Reshaping a nanobody against a Rhodococcus DUF3263 protein

An aspartate in a short loop stands out on this otherwise largely helical site. It belongs to the target, a DUF3263 domain-containing protein from Rhodococcus sp. 4CII, and the binder is a 116-residue nanobody. All structures here are computer models, and all effects on binding are predicted from them, not measured.

Target sequence: MDMSRVDGFDSSMLEFARRWLPFGGPRAGDILVEFGMTVTQYELRLLALIDSTDSRTMPEADRAKLRAQLVERDSNRRPHLAQP

Starting nanobody: QVQLVESGGGLVQPGGRLRLSCAASGFTTRPILMQWYRQSPGTERELVAAIFTRSGLTDYGDSVKGRFTISRDNAKTTVYLEMNSLKPEDTATYYCSARHSYQKYWGRGTQVTVSS

This is the structural model for those sequences.
Amino acid sequence: MDMSRVDGFDSSMLEFARRWLPFGGPRAGDILVEFGMTVTQYELRLLALIDSTDSRTMPEADRAKLRAQLVERDSNRRPHLAQP
Amino acid sequence: QVQLVESGGGLVQPGGRLRLSCAASGFTTRPILMQWYRQSPGTERELVAAIFTRSGLTDYGDSVKGRFTISRDNAKTTVYLEMNSLKPEDTATYYCSARHSYQKYWGRGTQVTVSS
């Protein structure tokens, strides 16, 4: 398996995200302890990882579920109006 | 400045079709995610569809799966929503949105009315 394009930190984030999938995602405290990140930092980084080919090490069904979960959580953030 | 401009809304009969467009301009780097939302009077805004701008991966709201398709034109940074088998409950203002880093941008919306 060629893992050269997925570093250990990104792999840890994806595995962590996968483990929390059945529970609707991790809590803020769990994210802070594990990665030193806010929920927003974590979720936006995961959105970028899901958009890359590097997330293919996760089974397809789990990737799809995580993707849907992240999109839904992003939709619940306080919206900003488009600037003129 | 960043602008998202929706077009393609209108009045259509039940069972009809419409294609919405969202033209994005003013981004210095590519947004991660582009989305369509809709809102009817007296309801909360709901996610309709999303597309990841690098990979092209998509997600849909349950009420529109199988009827609506989100797509994009990479060359022009335009996102589309193909709406088929339209129903009166699809009547809403449709908004384009983009996630760029910590910022979420919104268009002004385009009205879709499904009525006989």

Numbering is sequential along each chain and follows no antibody scheme. Mutations are always in the binder, and the starting design is the first running best.

Q: Binder Ser55, in CDR2, rests against target Asp51 and hydrogen-bonds to it through both backbone and side chain. Briefly: Ser55His and binding?

A: It is predicted to impair binding greatly, and the variant has no reliable modelled pose. A bulky, rigid ring may fit poorly beside this target loop.

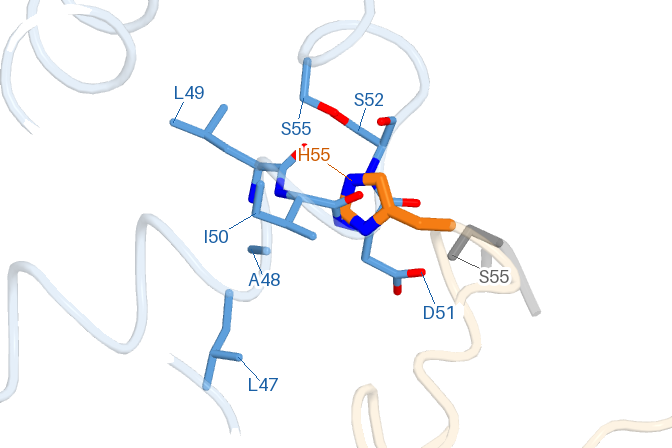
Ser55His laid onto the earlier pose, with the old side chain gray, the new one orange, and target Leu47 through Ser52 and Ser55 blue. The close-ups each come from a single predicted structure, whose polar contacts are dashed; the description keeps to bonds found in a majority of the models.

Q: Binder Thr53, also in CDR2, only grazes target Asp51. How does Thr53Ser alter the interaction?

A: The predicted interaction is greatly diminished, again without a trustworthy pose. So faint a contact does not explain this, though threonine's branched side chain may help shape CDR2.

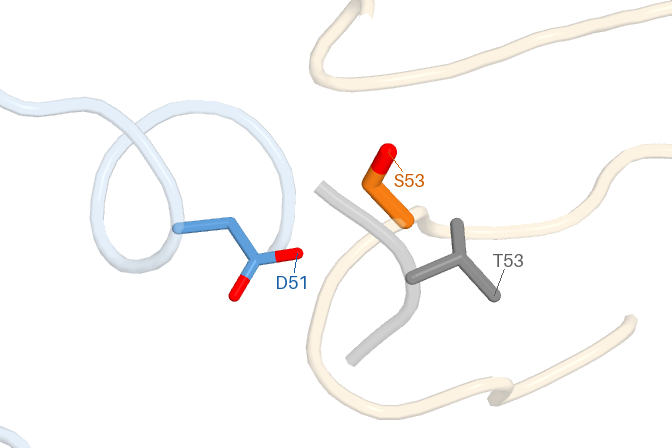
Thr53Ser with target Asp51.

Q: Binder Leu57, in CDR2, lies against target Arg67. Is my colleague right that the Leu57Asp variant binds more poorly than the running best?

A: No, it is predicted to bind far more strongly and becomes the running best. The aspartate still lies against target Arg67 and now forms salt bridges with both it and Arg63. A negative charge probably suits these neighboring arginines better than a hydrocarbon does.

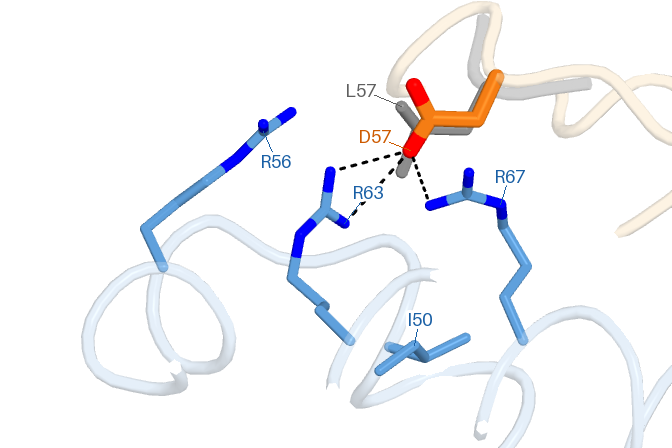
Leu57Asp with target Ile50, Arg56, Arg63 and Arg67.

Q: Binder Leu33, in CDR1, touches target Val71, while binder Asp57 pairs with target Arg63 and Arg67. In short: Leu33Phe/Asp57Gln and binding?

A: Predicted binding is badly impaired, so Leu33 and Asp57 stay. The phenylalanine meets target Leu47 and Asp74 instead of Val71, and the neutral glutamine touches Arg67 but makes neither salt bridge. Lost charge pairing is a plausible cause, though the two mutations cannot be separated.

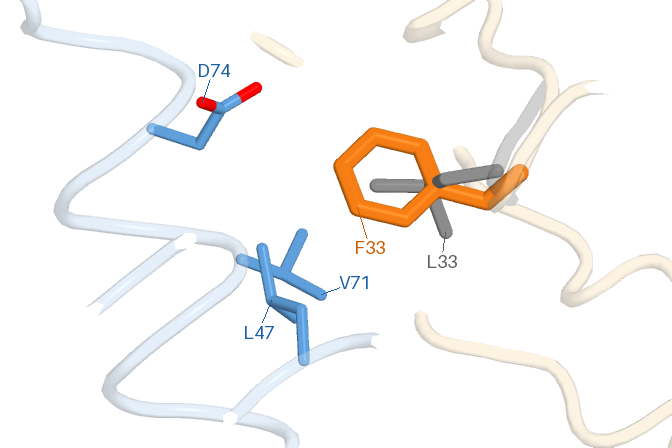
Leu33Phe with target Leu47, Val71 and Asp74.

Q: Binder Arg99, in CDR3, leans on target Leu44 and forms a salt bridge with Asp74, close to the like charge of Arg77. What does Arg99His do to the interaction?

A: It is greatly diminished in the prediction. Histidine makes only a hydrogen bond to target Asp74, and neighboring contacts rearrange, with binder Leu33 trading target Val71 for Leu47. The shorter, mostly neutral ring probably cannot replace arginine's reach and charge.

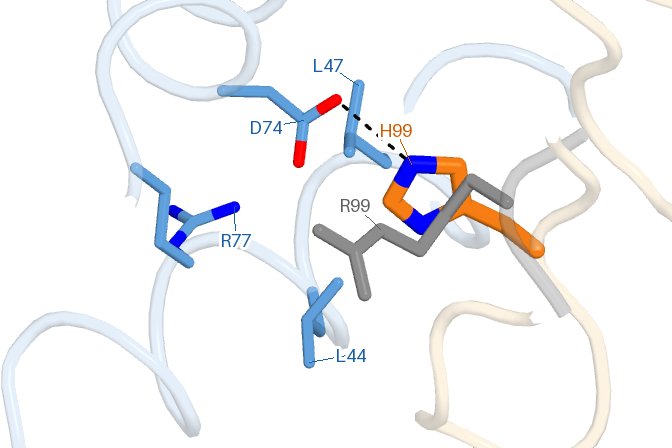
Arg99His with target Leu44, Leu47, Asp74 and Arg77.

Q: In CDR2, binder Arg54 touches target Asp51 and makes a backbone hydrogen bond to it, while binder Asp59 touches target Ala68. My colleague thinks Arg54Lys/Asp59Trp weakens binding. Do you agree?

A: No, the model has it binding more strongly, and both mutations enter the running best. Lysine keeps only the backbone bond. Tryptophan spreads over target Ala68, Val71 and Glu72 and hydrogen-bonds to Glu72. Covering more of this helix may explain the gain, but neither mutation is tested alone.

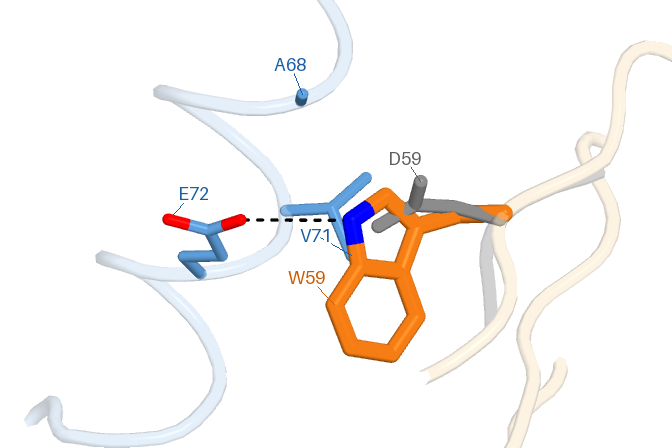
Asp59Trp with target Ala68, Val71 and Glu72.

Q: Binder Arg99 still contacts target Leu44 and Asp74. Briefly: Arg99Pro and binding?

A: It is predicted to impair binding severely. Proline hardly reaches target Leu44, Asp74 or Arg77, and binder Tyr102 loses target Thr40. A new hydrogen bond from binder Gln35 to target Asp74 apparently cannot make up for the lost salt bridge and packing.

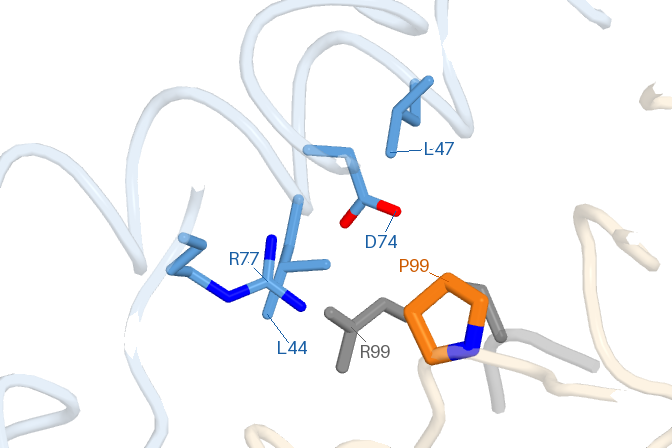
Arg99Pro with target Leu44, Leu47, Asp74 and Arg77.

Q: With Lys54 and Trp59 now in the binder, and its Arg99 spanning target Leu44 and Asp74, how does Arg99His alter the interaction?

A: The modelled interaction is again greatly diminished. Histidine touches target Leu44 and Leu47 and hydrogen-bonds to Asp74, but the pose shifts. Binder Ile32 loses target Leu47, and binder Tyr102 loses target Thr40 and Gln41. Even with nonpolar contact, a neutral hydrogen bond seems a poor substitute for arginine's salt bridge.

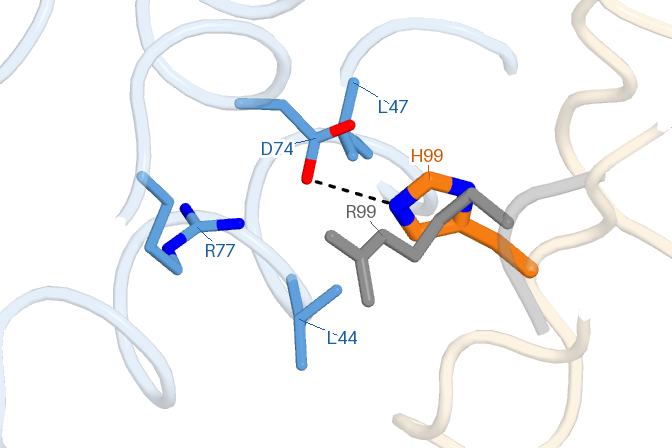
Arg99His in the updated binder, with target Leu44, Leu47, Asp74 and Arg77.

Q: Binder Ile32, in CDR1, sits against target Leu47 and Ala48, and binder Tyr102, in CDR3, covers target Thr40, Gln41 and Leu44. Does Ile32Phe/Tyr102Gly bind more poorly, as my colleague suspects?

A: Yes, far more poorly, by prediction. Phenylalanine keeps only target Leu47, glycine just brushes Leu44, and binder Leu33 loses target Val71. Thinner packing along the helix is the likely cost, though this variant cannot apportion it.

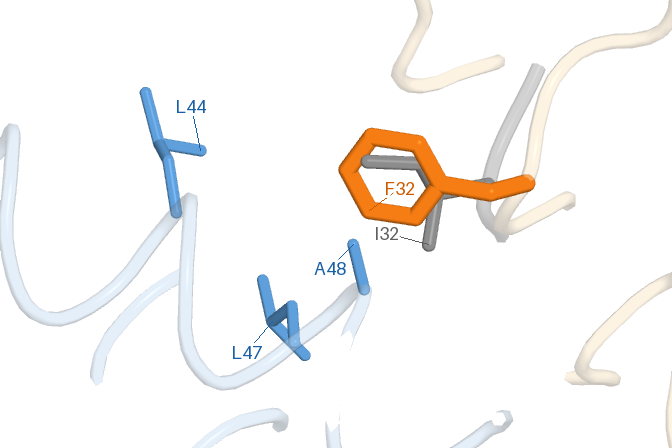
Ile32Phe with target Leu44, Leu47 and Ala48.

Q: Binder Ser101, in CDR3, has only glancing contact with target Leu44. Ser101Gly and binding?

A: There is essentially no predicted effect, and Ser101 stays. Glycine is just as remote from target Leu44, which suggests the serine side chain contributes little.

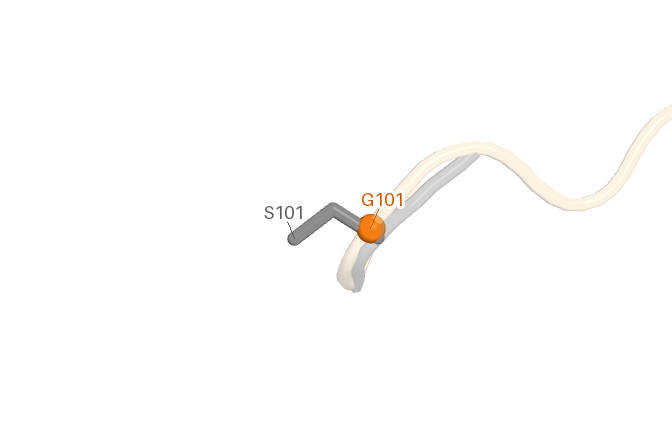
Ser101Gly, with no target residue near enough to be drawn.

Q: Binder Tyr102 lies across target Thr40, Gln41 and Leu44. How does Tyr102Gly alone change the interaction?

A: The computed interaction is diminished. Glycine scarcely meets target Leu44, and having no side chain, it may also loosen CDR3. The loss is smaller than with Ile32Phe included, suggesting that mutation carries a cost of its own.

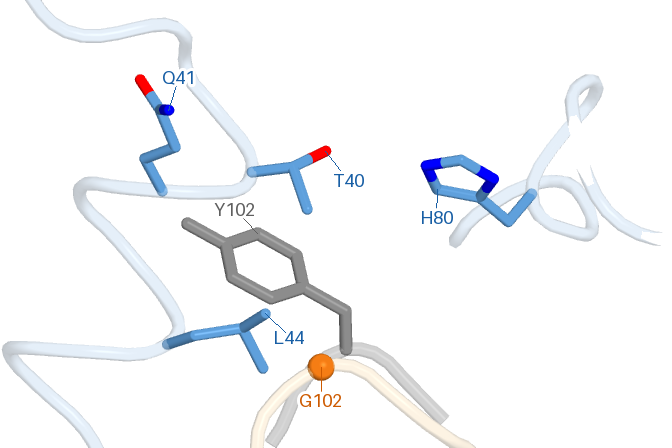
Tyr102Gly with target Thr40, Gln41, Leu44 and His80.

Q: Next to binder Tyr102, which covers target Thr40, Gln41 and Leu44, binder Gln103 skims target Gln83. My colleague expects Tyr102Ile/Gln103Leu to bind more poorly. What is your opinion?

A: No, predicted binding is comparable, and the running best is unchanged. Isoleucine only brushes target Thr40 and Leu44, leucine grazes target Leu81, and binder Gln35 gains a hydrogen bond to target Asp74. These contacts do not clearly explain why losing the ring is tolerated here.

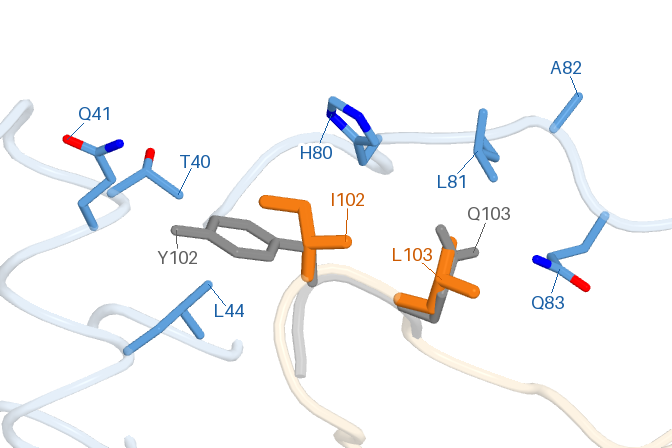
Tyr102Ile/Gln103Leu with target Thr40, Gln41, Leu44 and His80 through Gln83.

Q: Binder Ser55 holds target Asp51 by backbone and side-chain hydrogen bonds. Briefly: Ser55Met and binding?

A: It improves predicted binding, and Met55 joins the running best. The side-chain hydrogen bond goes, but the backbone bond remains, and methionine settles against target Asp51, Ser52, Thr53 and Arg56. A flexible, unbranched chain can probably follow this surface where histidine's ring could not.

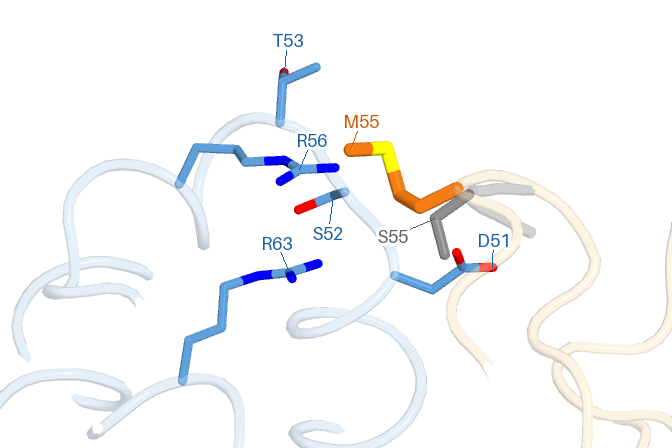
Ser55Met with target Asp51, Ser52, Thr53, Arg56 and Arg63.

Q: Binder Arg99 combines packing against target Leu44 with a salt bridge to Asp74. How does Arg99Lys affect the interaction?

A: It is diminished in the model, so arginine stays. Lysine keeps the salt bridge and rests against target Asp74, but lets go of Leu44. Positive charge alone appears insufficient.

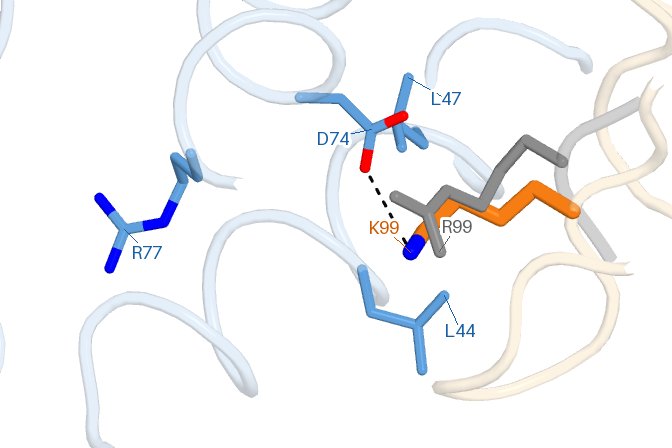
Arg99Lys with target Leu44, Leu47, Asp74 and Arg77.

Q: Binder Trp59 covers target Ala68, Val71 and Glu72 and hydrogen-bonds to Glu72. Is it true, as my colleague thinks, that Trp59Tyr binds more poorly than the running best?

A: No, binding is expected to be comparable, and Trp59 is retained. Tyrosine reproduces the packing and the hydrogen bond, probably because it too is an aromatic side chain bearing a hydrogen-bond donor.

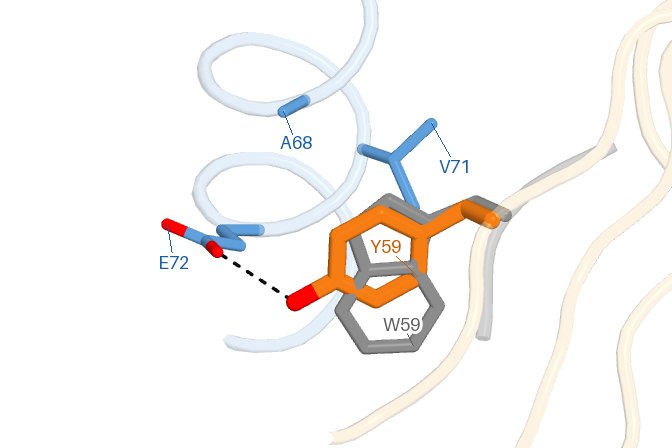
Trp59Tyr with target Ala68, Val71 and Glu72.

Q: Binder Arg99 reaches both target Leu44 and Asp74. In short: Arg99Leu and binding?

A: It impairs predicted binding. Leucine keeps target Leu44 but cannot pair with Asp74. Binder Leu33 also loses target Val71, and binder Tyr102 loses target Thr40 and Gln41. Taken with the lysine result, this suggests the position needs packing and charge together.

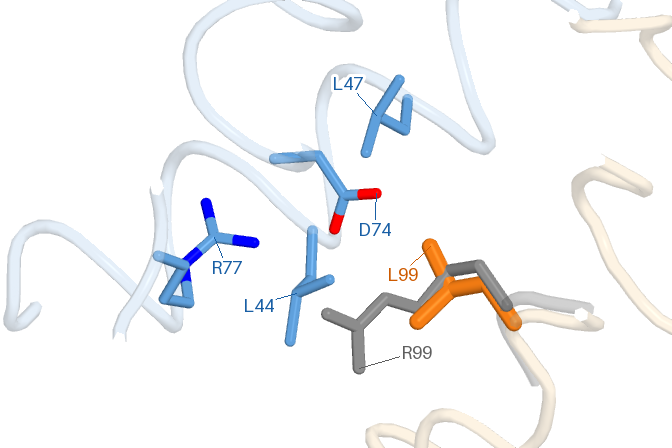
Arg99Leu with target Leu44, Leu47, Asp74 and Arg77.

Q: Binder Thr53 grazes target Asp51, while binder Met55 makes a backbone hydrogen bond to it and lies along target Asp51, Ser52, Thr53 and Arg56. How does Thr53Lys/Met55Asp alter the interaction?

A: The predicted interaction is greatly diminished. Lysine hardly contacts target Asp51. The new aspartate keeps the backbone bond and forms salt bridges with target Arg56, Arg63 and Arg67, but gives up methionine's packing and sits near the like charge of Asp51. Binder Arg30 also loses its salt bridge to target Asp51, and binder Trp59 its hydrogen bond to target Glu72. Repulsion, lost packing or removal of the threonine could each contribute.

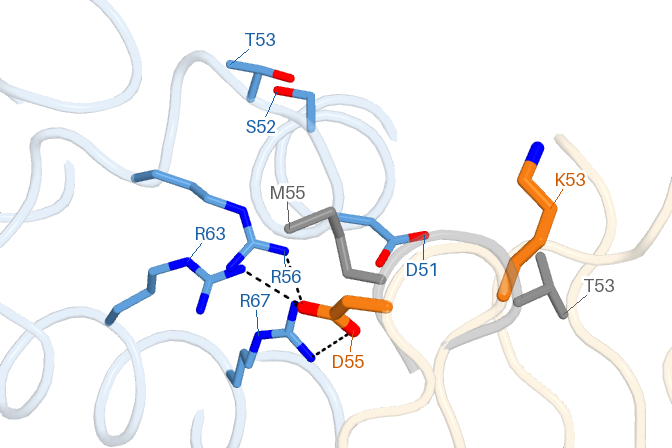
Thr53Lys/Met55Asp with target Asp51, Ser52, Thr53, Arg56, Arg63 and Arg67.

The best design overall carries Arg54Lys/Ser55Met/Leu57Asp/Asp59Trp, all in CDR2. Its interface is modelled with confidence, and it is predicted to bind far better than the starting nanobody.

Final sequence: QVQLVESGGGLVQPGGRLRLSCAASGFTTRPILMQWYRQSPGTERELVAAIFTKMGDTWYGDSVKGRFTISRDNAKTTVYLEMNSLKPEDTATYYCSARHSYQKYWGRGTQVTVSS

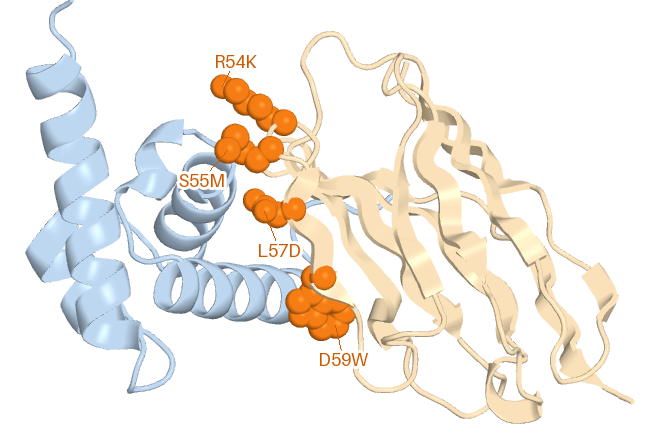
The final complex, with the target pale blue, the binder pale orange, and side chains that differ from the start as orange spheres.

For this target, the predictions favor aspartate at binder position 57, facing target Arg63 and Arg67, and flexible methionine at 55, along the target's Asp51 loop. At 59, tryptophan and tyrosine serve about equally against target Ala68, Val71 and Glu72, although tryptophan's gain is seen only together with Lys54. At 99 they favor arginine, which both touches target Leu44 and pairs with Asp74.

Around these, binder Ile32, Leu33 and Phe52 cover the nonpolar surface around target Leu47 and Val71, while binder Arg30 and Lys104 pair with target Asp51 and Asp74, respectively. Phe52, Arg30 and Lys104 are never varied, so their importance is inferred from contacts alone.

The predictions argue against replacing binder Thr53 or Arg99, and against histidine at 55 or glycine at 102. Aspartate at 55, glutamine at 57 and phenylalanine at 32 or 33 are also suspect, though each is tried only in a pair.